# Minibinder mutants against a phage gp6-like head-tail connector protein

The starting design is an 89-residue helical minibinder that rests its third and fourth helices against the target, a phage gp6-like head-tail connector protein from Pseudomonadota.

Starting design: SLFNLSPKEREALLKILIKEFRKAVKKDLKEGKISKKEAKLMFEFADEVENGKLNKELGKEIVKIFRKNPKVSQEVRQLHADIVIVASQ

Target: MTVIDIDVAMQHLRAECEDKSYVTLVLEAAEDNAMQFLNRFFYADTDSMAAAVLDGSAGGAPMLINPSVRAACLLIAGMLYNSREDAVTGTTVSELPQGSRSLLMPYRVGLGV

The two are predicted to dock like this:
Amino acid sequence: MTVIDIDVAMQHLRAECEDKSYVTLVLEAAEDNAMQFLNRFFYADTDSMAAAVLDGSAGGAPMLINPSVRAACLLIAGMLYNSREDAVTGTTVSELPQGSRSLLMPYRVGLGV
Amino acid sequence: SLFNLSPKEREALLKILIKEFRKAVKKDLKEGKISKKEAKLMFEFADEVENGKLNKELGKEIVKIFRKNPKVSQEVRQLHADIVIVASQ
């Protein structure tokens, strides 16, 4: 399941309908990478966030997704989507795109508290 | 910020949130946006939080109501989430 509407990602990537399953996997990976960088989970809406808190899965600093985080996720998804030929040849994505890091940094929580 | 509150700040904030939540639920009920059965569950949840218990099962049932009933006001949804976040700390 993705926090960002899959159709937004499809439009951003200019992907064809038959690639929707692959774009979903790419977007899920992008969101997971963003959440790991932030050291926090983000949610599409208050209902989803409340459910996660009640389940005990929200961690210590849950947040609602915002435009900066959405943009960062779409940049990461774009990088992953365009690099699948490189992944087949053994090239790996080991770092977030610089634009995405700048967009995420203000919302990052430290590991100390 | 709903995070990193002292115990005293959390208790004070919860009292305010519960009061506002009950008002919002009563308004939705009066306007026909929720049923009496739905409102009863929300009041029971508020009562338990006021007595120091976050009933996670009631909290989840209320989220199910939100997902099935689009007429529930954003005010009720937001106040429920705020209570859950503050009470879970």

From binder helix 4, A81, V84 and I85 lie against target T46, M49, V53 and L54. Binder K60 and R77 flank this patch, forming salt bridges with target D55 and D47 respectively.

Every structure and binding effect described here is computed, not measured. Each mutant is made from, and compared with, the incumbent, meaning the best design so far.

## K71D

Binder K71 sits in a loop, with no lasting target contact. The K71D form is predicted to grip the target about as tightly, and the incumbent stays. Aspartate makes no contact either, which probably explains why reversing the charge matters so little.

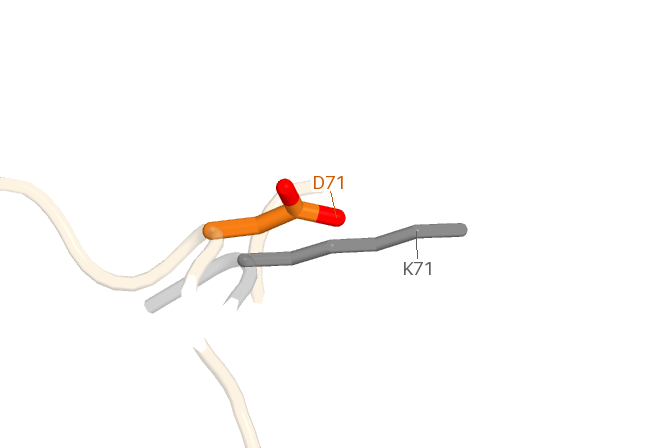
K71D, with the old side chain gray and the new one orange; target residues, blue in close-ups, are too distant to appear. The close-ups each come from a single predicted structure, whose polar contacts are dashed; the description keeps to bonds found in a majority of the models.

## F66N and Q78F

Binder F66, on helix 3, rests against target D47, while Q78, on helix 4, grazes target T46. Predicted binding after both mutations is about the same, so neither is kept. N66 hydrogen-bonds to D47 and F78 lies against T46. Binder V63 gains contact with target A51 as K60 loses its packing against target D55, so gains and losses may cancel.

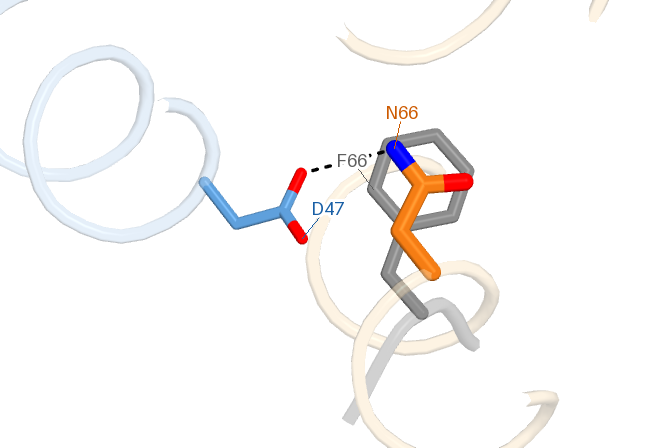
F66N beside target D47.

## R77N and S88Y

On binder helix 4, R77 pairs with target D47 and S88 brushes target V53. R77N with S88Y is a large predicted loss for binding and is dropped. The mutant cannot be placed reliably on the target. Tyrosine may be too bulky beside V53, but its effect cannot be separated from that of R77N.

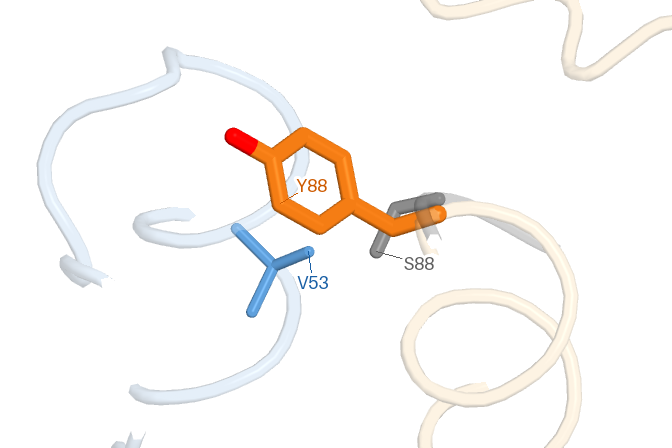
S88Y beside target V53, overlaid on the incumbent's pose.

## V84F

Binder V84, on helix 4, nestles against target V53 and L54. Introduce V84F and the prediction is a steep decline in binding, so valine stays. No dependable pose emerges. The aromatic ring probably needs more room than the closely packed helices allow.

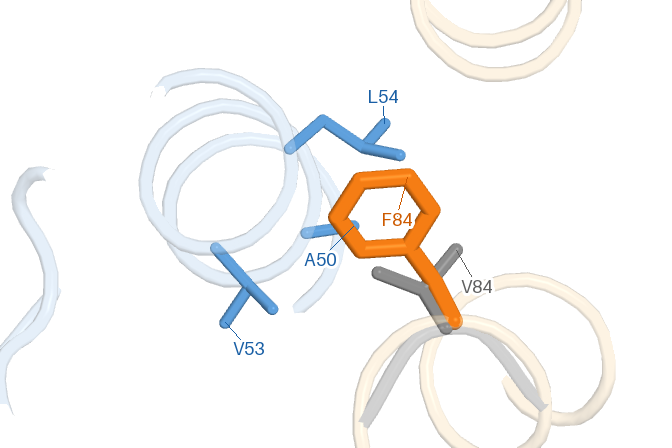
V84F overlaid on the incumbent's pose, with target A50, V53 and L54.

## K40E

Binder K40, on helix 2, has no steady partner on the target. Against the incumbent, K40E is predicted to be roughly equivalent and is not kept. Glutamate also stays clear of the target, so the charge here seems unimportant.

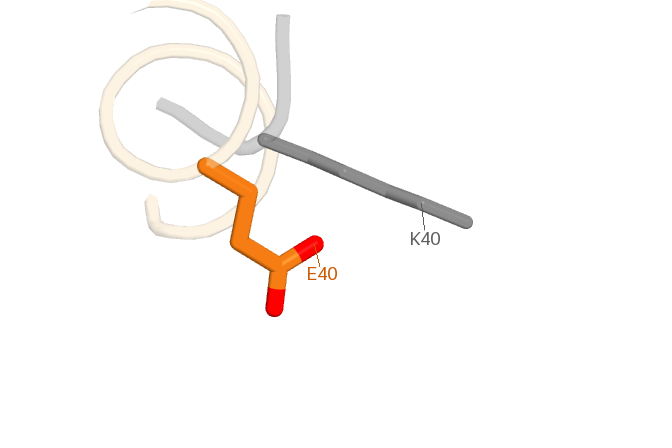
K40E, with no target residue near enough to draw.

## L29E and I34M

Binder L29, on helix 1, and I34, in a loop, both lie outside the interface. For the double mutant, predicted binding is essentially no different, and the incumbent stands. Neither new side chain engages the target, which likely accounts for the result.

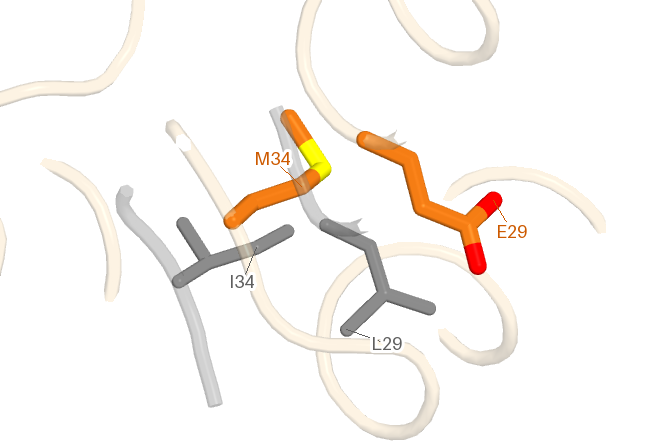
L29E and I34M, with no target residue in drawing range.

## S6N and K60R

Binder S6 is a loop residue without target contacts. K60, on helix 3, leans on target L54 and D55 and forms a salt bridge with the latter. The form carrying both mutations is predicted to grip more tightly and becomes the incumbent.

R60 keeps the salt bridge and the L54 packing, and adds a hydrogen bond to the backbone of target L54. Arginine's broad guanidinium group can serve several acceptors at once. Since N6 makes no contact, R60 is the likelier cause, though the pair does not isolate it.

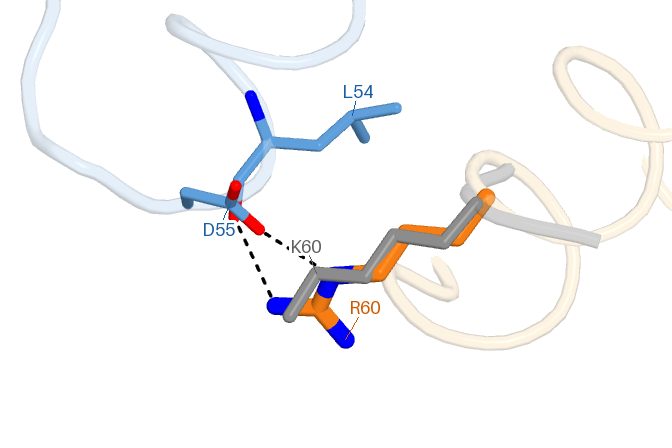
K60R with target L54 and D55.

## L13E and R77E

Binder L13, on helix 1, makes no steady contact, whereas R77 forms the salt bridge to target D47. Predicted binding after L13E and R77E is stronger, and both are carried forward.

E13 stays off the target, E77 puts a negative charge near D47, and the pose shifts. Binder F3 moves from target A61 and P62 to M49 and L64, binder Q78 hydrogen-bonds to target T46, and R60 loses its salt bridge. The new seating may outweigh the repulsion, but the contacts do not clearly explain the gain.

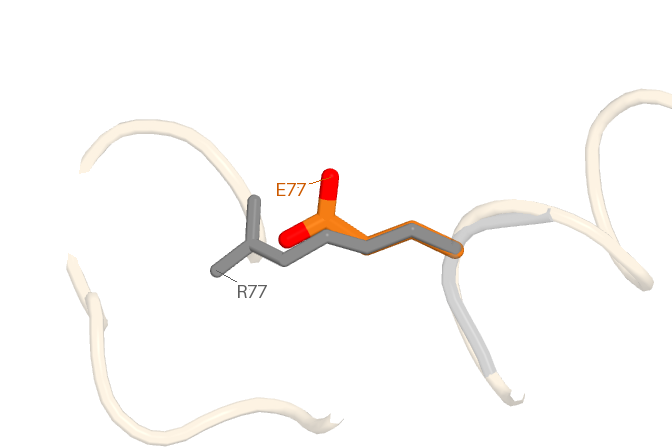
R77E, with the old binder overlaid on the new pose and no target residue near enough to draw.

## V84L

Binder V84 now sits against target A50, V53 and L54. V84L is a large loss for predicted binding and is discarded. The mutant has no reliable placement. Leucine is also hydrophobic and only one carbon larger, so, together with V84F, this suggests a tight limit on size or shape.

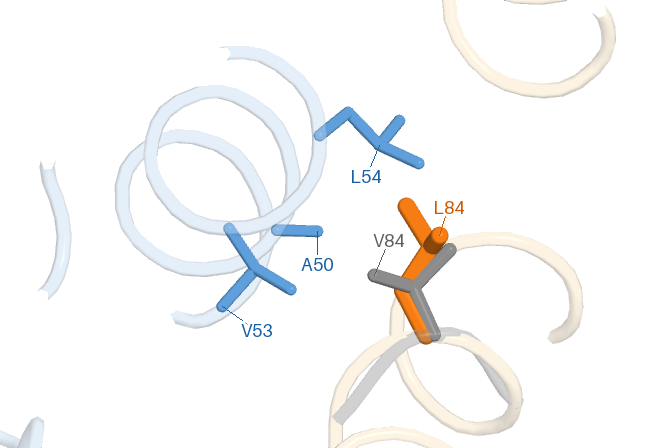
V84L overlaid on the incumbent's pose, with target A50, V53 and L54.

## H80Y and I85V

On binder helix 4, H80 only skims target L54, while I85 presses against target T46 and M49. Introduce H80Y and I85V and predicted binding falls sharply, so neither is retained. There is no trustworthy pose to inspect. Valine may be too short to cover M49, although the tyrosine could also contribute.

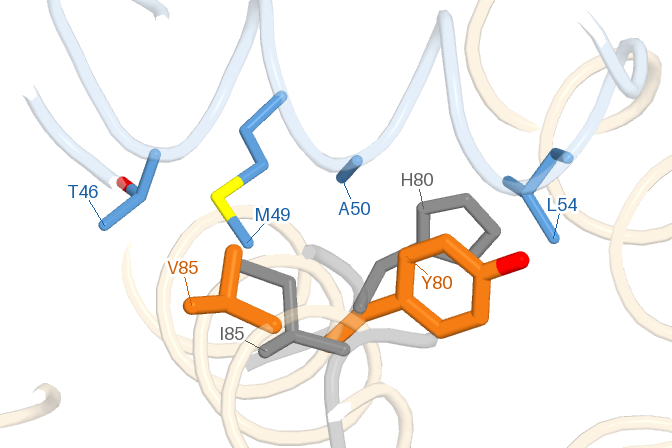
I85V and H80Y with target T46, M49, A50 and L54.

## R60K and H80F

Binder R60 lies against target L54 and hydrogen-bonds to its backbone, while H80 hardly reaches that residue. Compared with the incumbent, the double mutant is computed to be about equivalent and is not adopted. K60 touches target L54 and D55 without the hydrogen bond, and F80 settles against the same leucine. The added nonpolar contact may offset the lost bond.

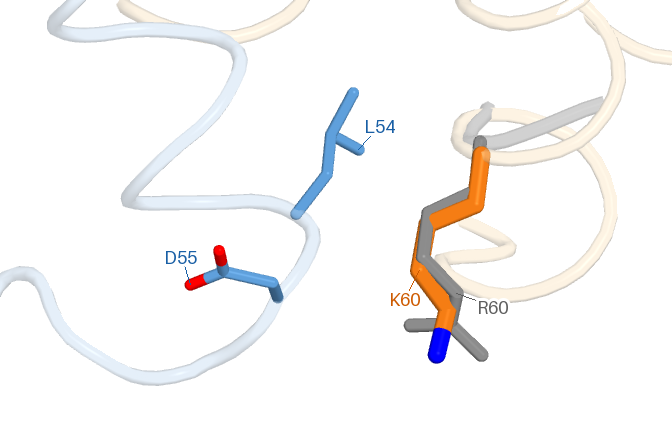
R60K with target L54 and D55.

## I85T

Binder I85 covers target T46 and M49. The I85T form is predicted to grip far less tightly, so isoleucine stays. Threonine still touches both residues, reaches target L64 and hydrogen-bonds to the T46 backbone, while binder F3 leaves M49 for target N66. These contacts alone do not explain the drop. Plausibly, a smaller, polar side chain is a poor match for the greasy methionine.

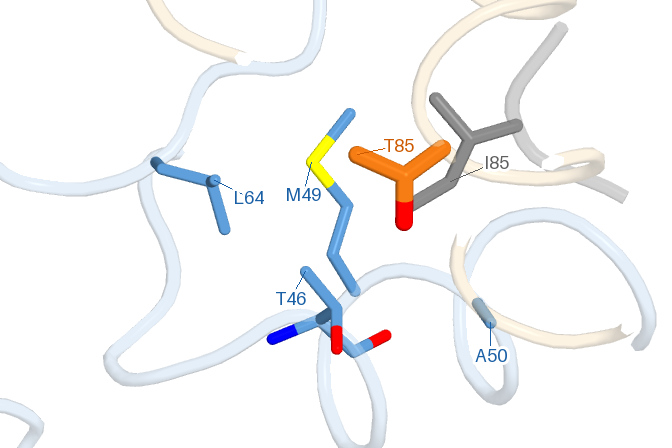
I85T with target T46, M49, A50 and L64.

## K56Y and S88Y

Binder K56, on helix 3, lies along target L54, and S88 just reaches target V53. Predicted binding after both tyrosines go in is weaker, and the incumbent holds. Both rings contact target L54, and Y88 also meets V53. The extra contact does not account for a loss, though bulky rings may fit awkwardly here.

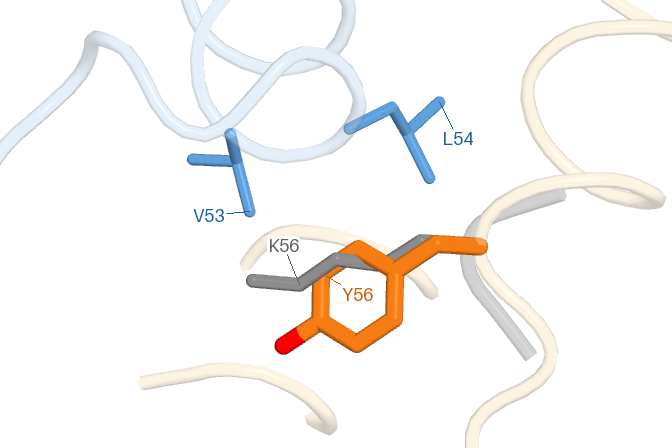
K56Y with target V53 and L54.

## D82E and I85A

On binder helix 4, D82 grazes target T46, and I85 rests on target T46 and M49. The pair is a large predicted loss for binding and is set aside. No convincing pose is found. Given I85T, removing most of the isoleucine side chain is the likelier cause, but D82E is not tested alone.

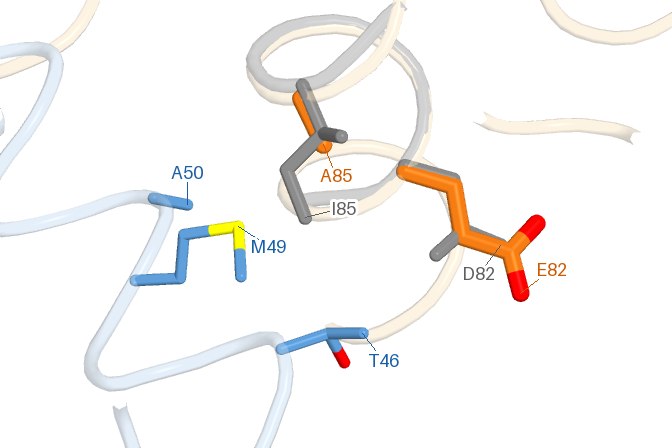
I85A and D82E overlaid on the incumbent's pose, with target T46, M49 and A50.

## L54R and I85V

The binder's own L54 lies in a loop without steady target contact, while I85 meets target T46 and M49. Introduce both mutations and the expected result is a severe decline in binding, leaving the incumbent in place. The pose is uncertain. Both mutants containing I85V fare badly, which hints that even one methyl group matters, although neither isolates it.

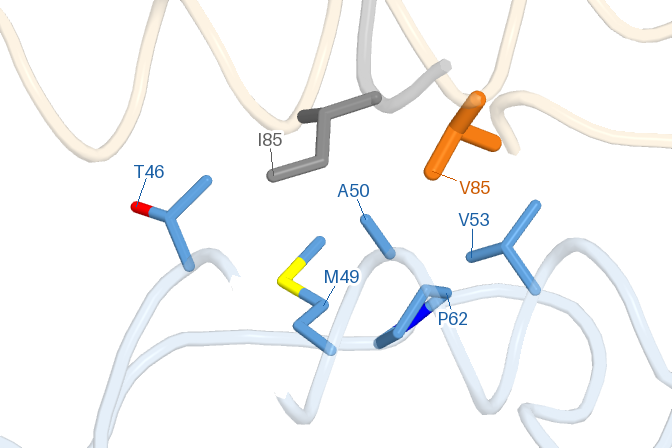
I85V with target T46, M49, A50, V53 and P62.

## F66H and A81L

Binder F66 has no steady target contact in the incumbent, and A81, on helix 4, touches target T46. Set against the incumbent, this mutant is predicted to bind better and replaces it.

H66 lies against target D47 and hydrogen-bonds to it, while L81 spans target T46, M49 and A50. The pose shifts: binder F3 returns to target P62, R60 regains its salt bridge with target D55, and Q78 loses its hydrogen bond. Leucine probably fills space that alanine leaves empty, and histidine offers the aspartate a polar partner. Either or both could be responsible.

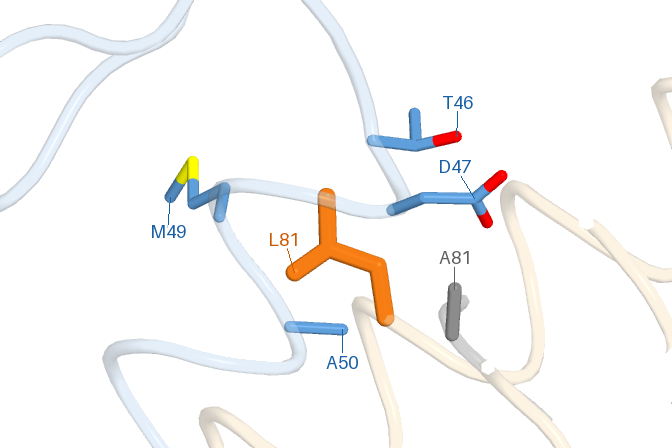
A81L with target T46, D47, M49 and A50.

## F3L and G59W

Binder F3, in a loop, rests on target P62, and G59, on helix 3, lightly touches target L54. For this mutant, the modelled interface binds far worse, and both mutations are dropped. Its placement is unresolved. Tryptophan may not fit where glycine sits, or leucine may lose a favorable contact between aromatic ring and proline.

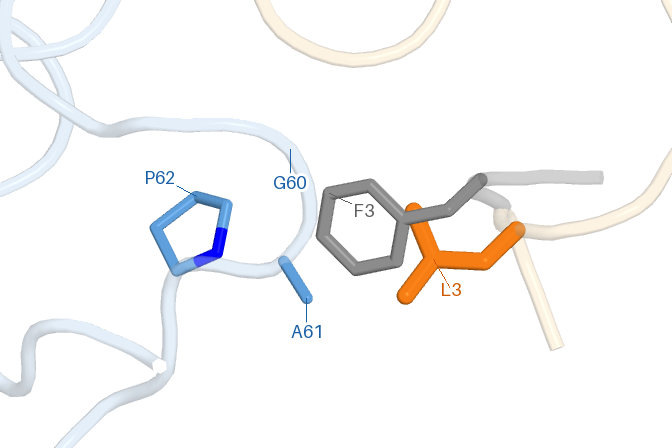
F3L overlaid on the incumbent's pose, with target G60, A61 and P62.

## E77R

Binder E77 holds its negative charge close to target D47. The E77R form is predicted to grip the target more tightly and becomes the incumbent.

The restored arginine lies against D47 and forms a salt bridge with it. Binder Q74 gains a hydrogen bond to target T46, while binder L54 and R67 lose contacts. Replacing repulsion with attraction is the likely reason, which suggests that the earlier gain with L13E and R77E did not reflect a general preference for glutamate.

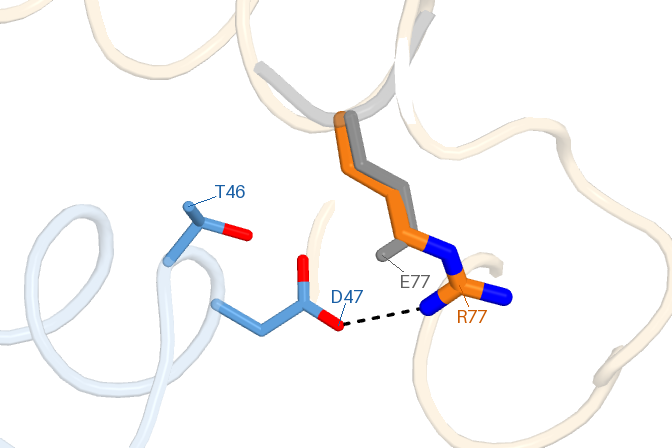
E77R with target T46 and D47.

## The best design

The best design carries S6N, L13E, K60R, F66H and A81L, with the original arginine at position 77. It is predicted to bind far better than the starting design, through a confidently modelled interface.

Final sequence: SLFNLNPKEREAELKILIKEFRKAVKKDLKEGKISKKEAKLMFEFADEVENGKLNKELGREIVKIHRKNPKVSQEVRQLHLDIVIVASQ

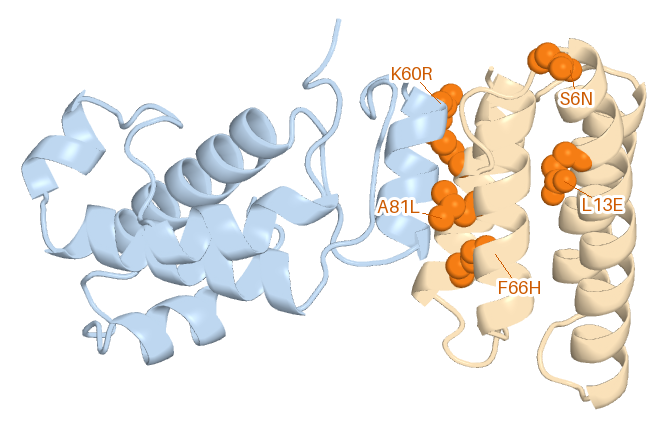
The final complex, with the target pale blue, the binder pale orange and side chains that differ from the start as orange spheres.

## What the target wants from a binder

The predictions favor a closely fitted hydrophobic center against the target helix running from T46 to D55. On the binder, this means valine at 84 against target V53 and L54, and probably leucine at 81 across target T46, M49 and A50. Isoleucine is favored at 85, although it is not among the final pose's main contacts. Binder F3, K56 and V63 add packing around this center.

The target's aspartates appear to want charged or polar partners: arginine at binder position 60 for D55, and arginine at 77 for D47, perhaps helped by histidine at 66.

The predictions argue against larger side chains at binder position 84 and smaller or polar ones at 85. Tyrosine at 88 and the combination of F3L with G59W also look unfavorable, though only paired mutations support this. Changes confined to positions away from the interface make little predicted difference.